Side-chain requirements of a minibinder against ribosomal protein uS8

This site on small ribosomal subunit protein uS8, from Candidatus Woykebacteria, poses a mixed chemical problem. Exposed leucines and aromatic rings lie among charged side chains and polar loop backbone, so a binder must cover nonpolar surface without stranding the polar groups beside it. All structures and binding outcomes here are computed predictions, with no affinity measurements behind them.

Target sequence: MISDPIADMLTTIKNGYMAKKEVVRVPSSEFKKKLLKKLVDLEYIKSVIVDDSGKKIDIELLYRNSSPGIVRVKRISKPSLRVYVSKKRLPKVSLLSTIILSTPAGLLTAFEARGKGVGGEVICEVW

Starting binder sequence: QDEEEEMLEVLEENPIAQRIYRELLELYESRSDSKSAIRRFYRLQRELRDYLRRLVAERRRRQ

The binder is a three-helix protein of 63 residues. Each variant carries mutations in the binder and is compared with the parent, the best design up to that point.

Q45K changes a glutamine in helix 3 that packs against target Leu95 and Leu96 and hydrogen-bonds to Thr98 and the backbone of Leu95 and Ser97. The predicted effect is negative. Lysine keeps only the Ser97 bond, and binder helix 2 loses some packing on target Leu95 and Phe111. An amide both donates and accepts hydrogen bonds, so it probably suits this loop better than an amine that only donates.

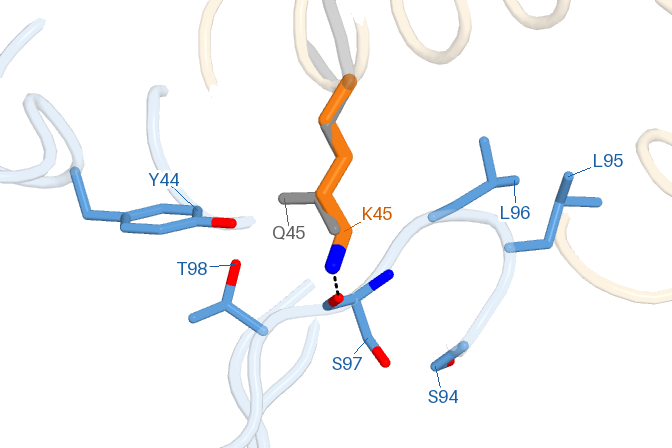
Q45K beside target Tyr44 and Ser94 through Thr98, with the old side chain gray, the new one orange and target residues blue. Here and below, any dashes link polar atoms that lie close in one sampled model; the text goes by what most predictions agree on, which may be fewer bonds.

A57L enlarges a helix 3 residue that has no stable contact with the target. The predicted effect is neutral. Leucine also finds no partner, so its extra surface apparently goes unused.

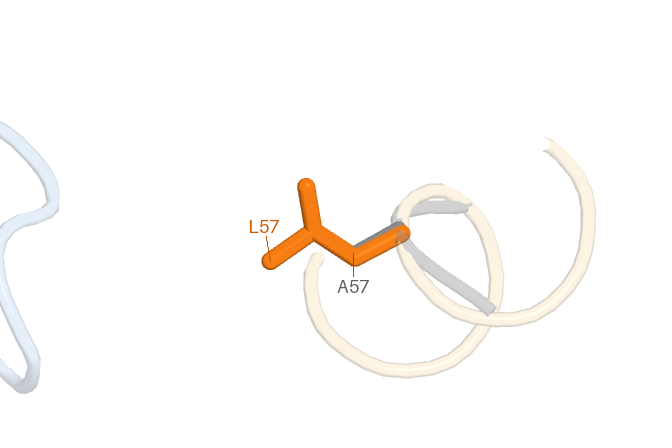
A57L, with the old binder laid onto the new pose and no target residue near enough to draw.

In R31T+A37M+R46A, binder Arg31 starts against the like-charged target Arg114, Ala37 grazes target Phe111, and Arg46 lies against target Glu43 and Arg64, forming a salt bridge with the former. Together these mutations have a negative predicted effect. None of the new side chains holds a steady contact, and binder Glu29 loses its salt bridge to target Arg114. Lost contacts may outweigh the relief of charge repulsion, although no single mutation can be blamed.

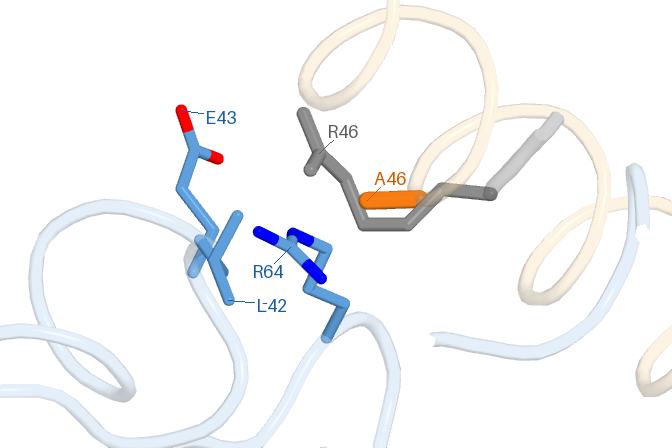
R46A with target Leu42, Glu43 and Arg64.

L25R+Y28W+R53G alters helices 2 and 3. Binder Leu25 touches target Leu95, and Arg53 only brushes target Val71. Binder Tyr28 packs against target Leu95, Phe111 and Arg114 and hydrogen-bonds to the Pro91 backbone. The predicted effect is positive, and this variant becomes the parent. Trp28 gives up the Pro91 bond but keeps the packing and adds target Ala110, while Arg25 still touches Leu95. In helix 1, binder Glu3 gains a hydrogen bond to target Ser67 and Glu4 reaches target Arg72. The larger indole plausibly covers its nonpolar patch better, but its contribution is not isolated.

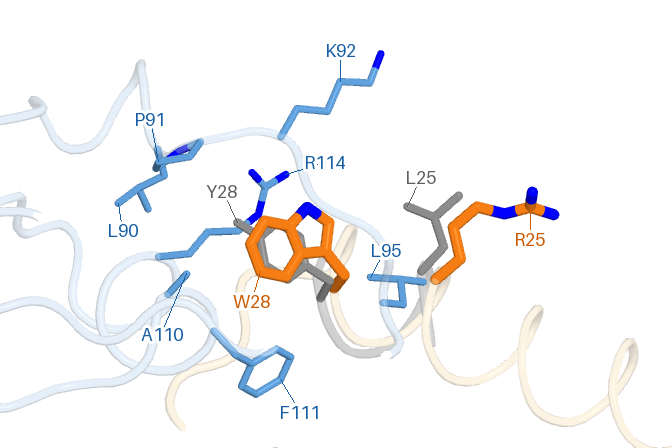
Y28W and L25R with target Pro91, Leu95, Ala110, Phe111 and Arg114 among the residues drawn.

F41Y adds a hydroxyl to a helix 3 ring that rests on target Phe111. The predicted effect is negligible. Tyrosine retains the contact and forms no hydrogen bond to the target, suggesting that the shared ring does the work.

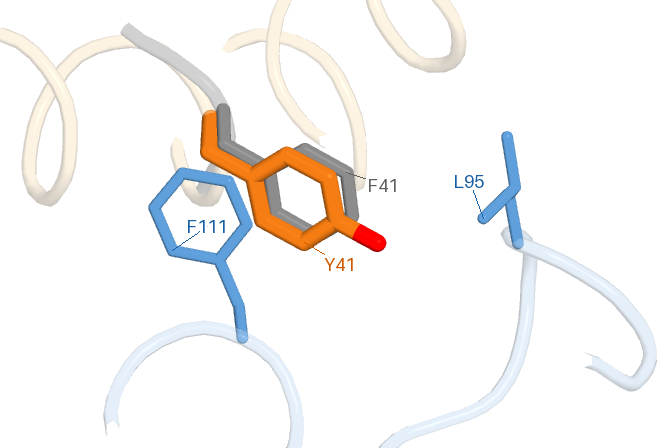
F41Y with target Leu95 and Phe111.

E4K+L11I+L24Y changes binder Glu4, which packs on target Trp127 and forms a salt bridge with Arg72, along with Leu11, which skims target Leu96, and Leu24, which touches target Leu95. The combination has a negative predicted effect. Lys4 and Ile11 now lie on target Leu95, Tyr24 meets target Val93, and binder Leu8 leaves Trp127. Helix 1 thus appears displaced. Repulsion between Lys4 and target Arg72 could contribute, as could either accompanying mutation.

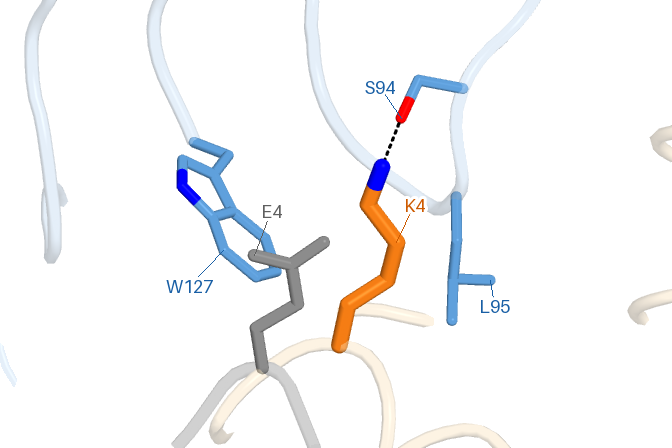
E4K with target Ser94, Leu95 and Trp127, the old binder laid onto the new pose.

R46V removes the arginine that pairs with target Glu43. Here the predicted effect is neutral. Valine still touches Glu43, but the salt bridge is gone, as is the one between binder Asp50 and target Arg64. These ion pairs seem dispensable, perhaps because water competes for exposed charges.

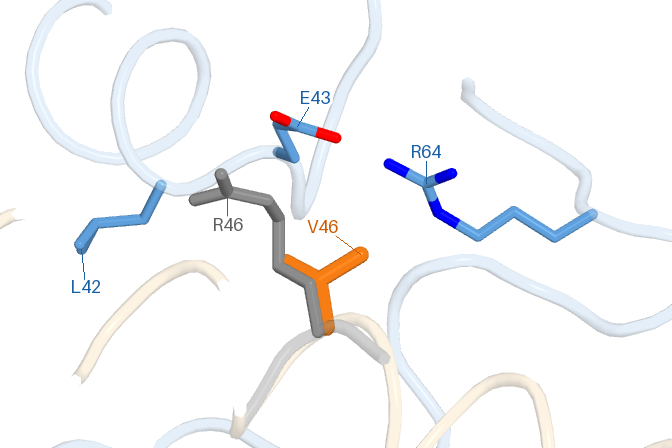
R46V with target Leu42, Glu43 and Arg64.

R25K exchanges the basic residue that lies against target Leu95. The predicted effect is again neutral. Lysine makes the same contact, probably because both side chains offer a hydrocarbon stem.

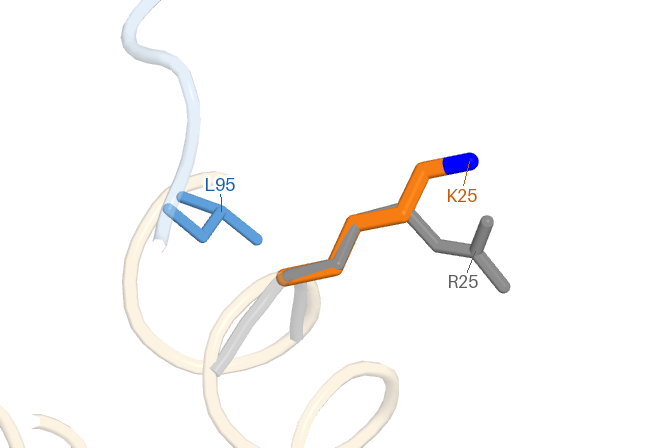
R25K with target Leu95.

L52F replaces a helix 3 leucine that packs against target Leu96. For this variant the predicted effect is negative. Phenylalanine only grazes target Leu96 and Trp127, and binder Glu4 loses its packing and salt bridge with target Arg72. The rigid ring may fit poorly here and disturb the placement of helix 1.

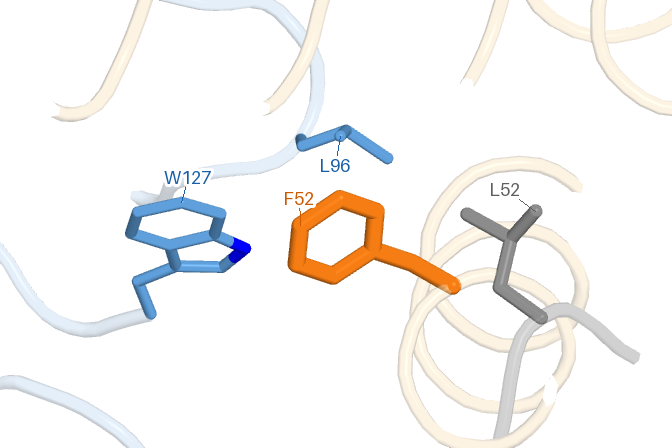
L52F with target Leu96 and Trp127.

R62A shortens a residue near the binder's C terminus that has no lasting target contact. The predicted effect is negligible. Alanine likewise stays clear of the target, as expected for a position outside the interface.

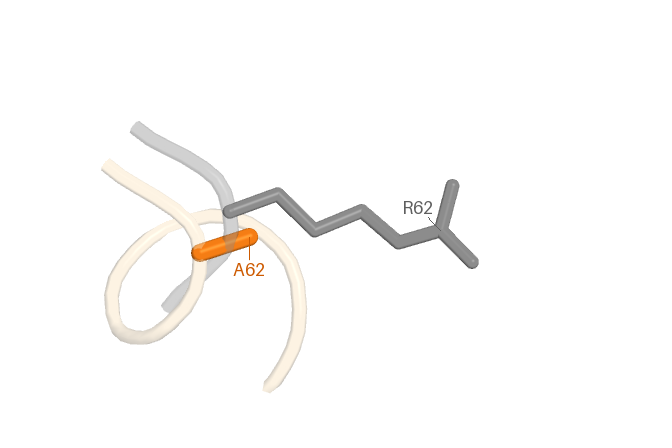
R62A, with no target residue close enough to be shown.

E29D shortens a helix 2 glutamate that, in this parent, only brushes target Arg114. The mutation is neutral in its predicted effect. Aspartate makes the same marginal contact, so there is apparently little to lose.

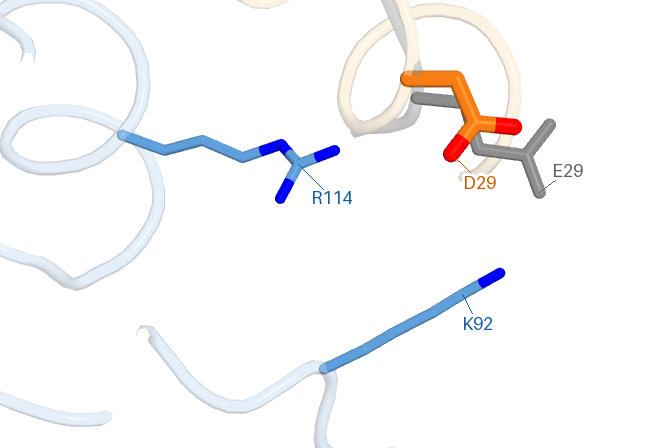
E29D with target Lys92 and Arg114.

Y21E+L27V+D50Q changes binder Tyr21 on target Leu95, Leu27 on target Phe111, and Asp50, which forms a salt bridge with target Arg64. The predicted effect is negative. Glu21 and Val27 keep their partners, but Gln50 hardly reaches Arg64, and binder Trp28 loses target Leu95. Poorer nonpolar coverage is a plausible cause, since the same salt bridge disappears harmlessly in R46V, though the mutations cannot be separated.

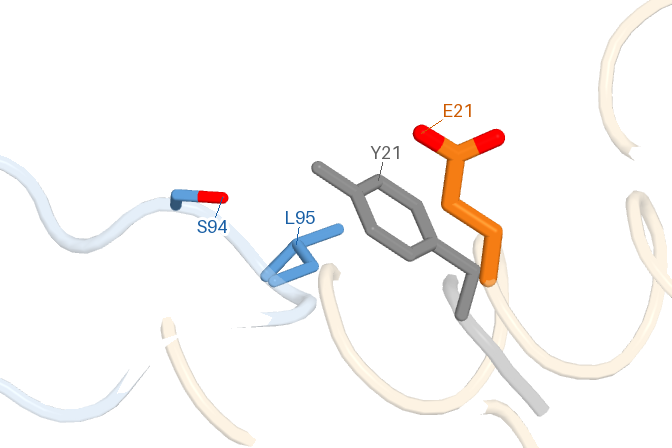
Y21E with target Ser94 and Leu95.

W28E replaces the indole that spans target Leu95, Ala110, Phe111 and Arg114. Its predicted effect is negative. Glutamate forms a salt bridge with Arg114 and touches target Val93 and Phe111, but it loses Leu95, Ala110 and the backbone hydrogen bond to Arg114. The new ion pair probably cannot compensate for placing a small, charged group on a largely nonpolar patch.

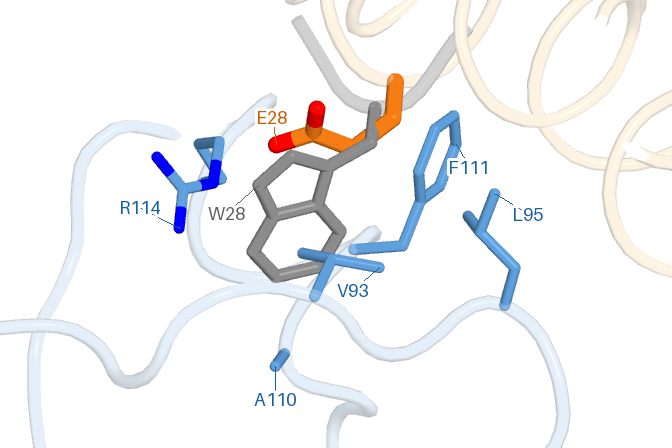
W28E with target Val93, Leu95, Ala110, Phe111 and Arg114.

E4V removes the glutamate that packs on target Arg72 and Trp127 and pairs with the Arg72 charge. The predicted effect is positive, and the variant is carried forward as the parent. Valine touches both residues and adds target Val71. Binder Asp2 takes over the salt bridge, while Met7 and Arg49 gain packing on target Leu96. A small nonpolar side chain likely suits this surface better, with a neighbor supplying the charge.

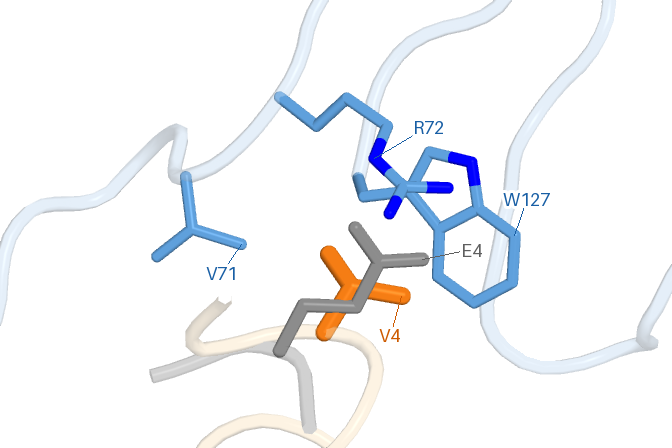
E4V with target Val71, Arg72 and Trp127.

E29Q removes the charge from the glutamate at the fringe of target Arg114. A neutral predicted effect results. Glutamine remains just as peripheral, which together with E29D suggests that neither length nor charge matters much here.

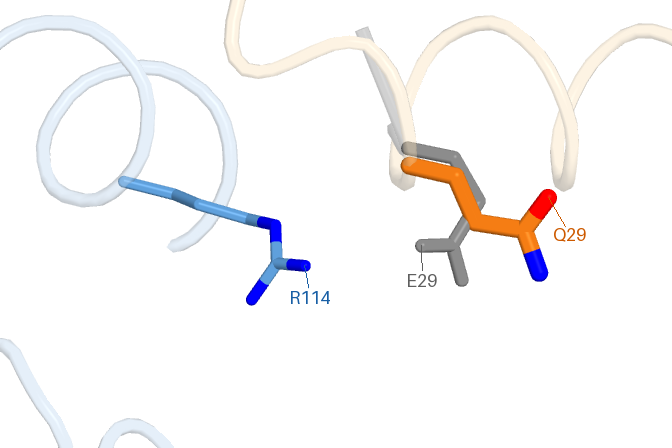
E29Q with target Arg114.

L48V trims a helix 3 leucine that rests on target Leu96. The predicted effect is neutral. Valine scarcely reaches Leu96, and binder Met7 and Leu52 also lose it. Binder Tyr21 gains that contact and Gln45 bonds to target Tyr44, which may offset the losses.

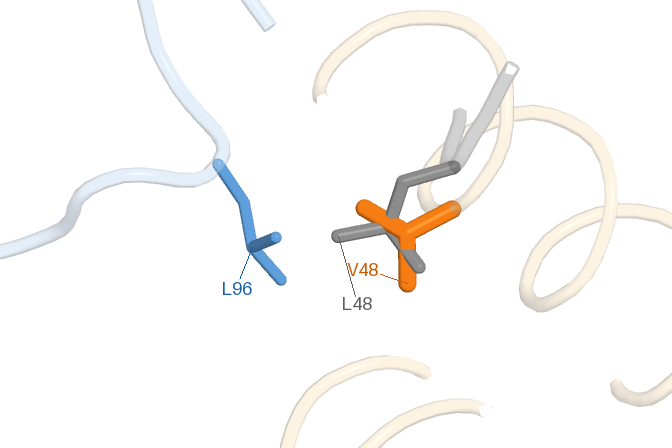
L48V with target Leu96.

L24N+R31Q+L52Y changes binder Leu24 on target Leu95, Arg31 against target Arg114, and Leu52 on target Leu96. The predicted effect is strongly negative. The complex cannot be modelled with confidence, so no new contacts can be assigned. A polar residue at 24 and a bulky ring at 52 could both disrupt packing, the latter consistent with L52F, but the cause is unresolved.

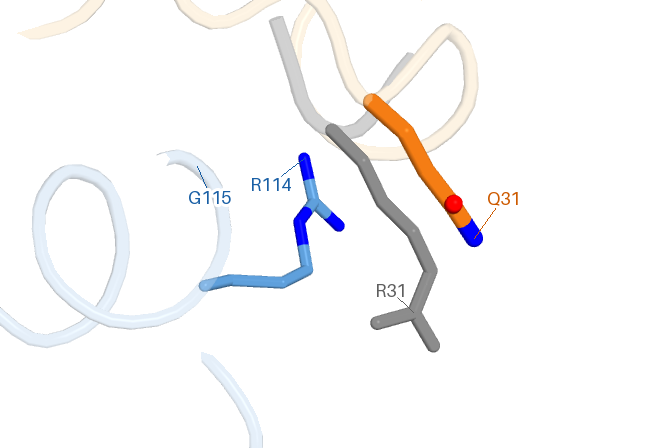
R31Q with target Arg114 and Gly115.

Y42H changes a helix 3 tyrosine that packs against target Leu42, Thr109 and Glu112 and hydrogen-bonds to Thr109. The predicted effect is positive, making this variant the parent. Histidine keeps all these contacts, so its own interactions do not explain the gain. Binder Arg49 now reaches target Trp127 and bonds to the Leu96 backbone, and Arg46 packs on target Arg64. The smaller ring may let helix 3 sit more closely.

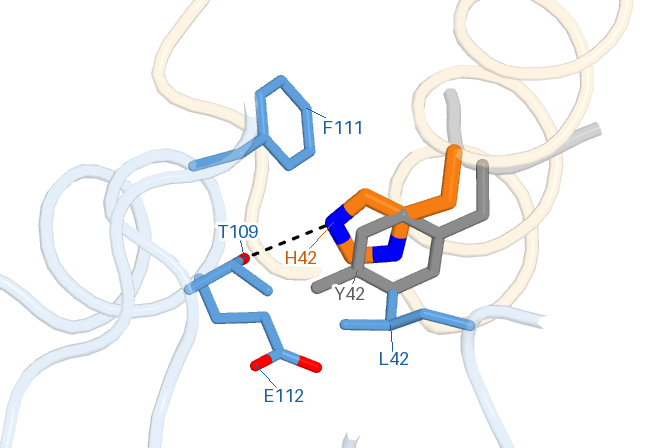
Y42H with target Leu42, Thr109, Phe111 and Glu112.

The best design overall is E4V+L25R+Y28W+Y42H+R53G. Its interface is modelled with confidence, and its predicted binding is far better than that of the starting design.

Final binder sequence: QDEVEEMLEVLEENPIAQRIYRELRELWESRSDSKSAIRRFHRLQRELRDYLGRLVAERRRRQ

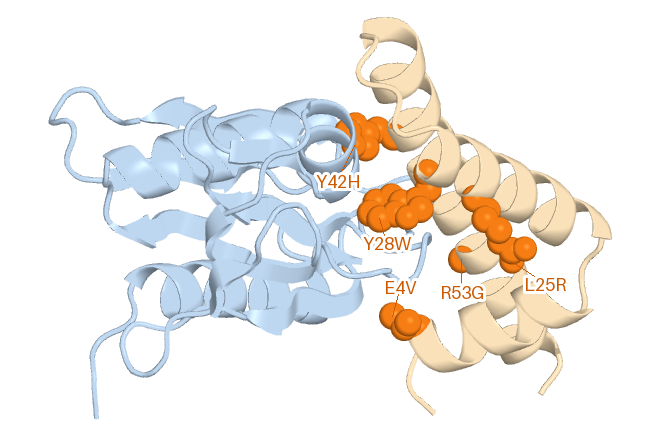
The final complex, with the target pale blue, the binder pale orange and side chains that differ from the start as orange spheres.

The predictions favor nonpolar coverage of target Leu95, Leu96, Phe111 and Trp127. Binder position 28 is best served by a large aromatic, with Tyr21 and Leu24 alongside on Leu95, and Leu27, Ile38 and a phenylalanine or tyrosine at 41 on Phe111. Position 4 favors a small nonpolar residue against target Arg72 and Trp127, with binder Asp2 providing the counter-charge. Against target Leu96, position 52 prefers leucine to an aromatic ring, while 48 accepts leucine or valine. The favored polar contacts come from glutamine at 45, bonding to target Thr98 and the adjacent backbone, and histidine at 42, bonding to target Thr109. Binder Arg49 also bonds to target Tyr44, although it is never varied.

The predictions argue against glutamate at 28, lysine at 45 and added bulk at 52. Lysine at 4, glutamate at 21 and replacements at 24 or 31 are suspect, but only on evidence from combined mutations. Positions 25, 29, 46, 57 and 62 tolerate the single substitutions tried, and peripheral salt bridges appear to matter less than close packing and well-matched hydrogen bonds.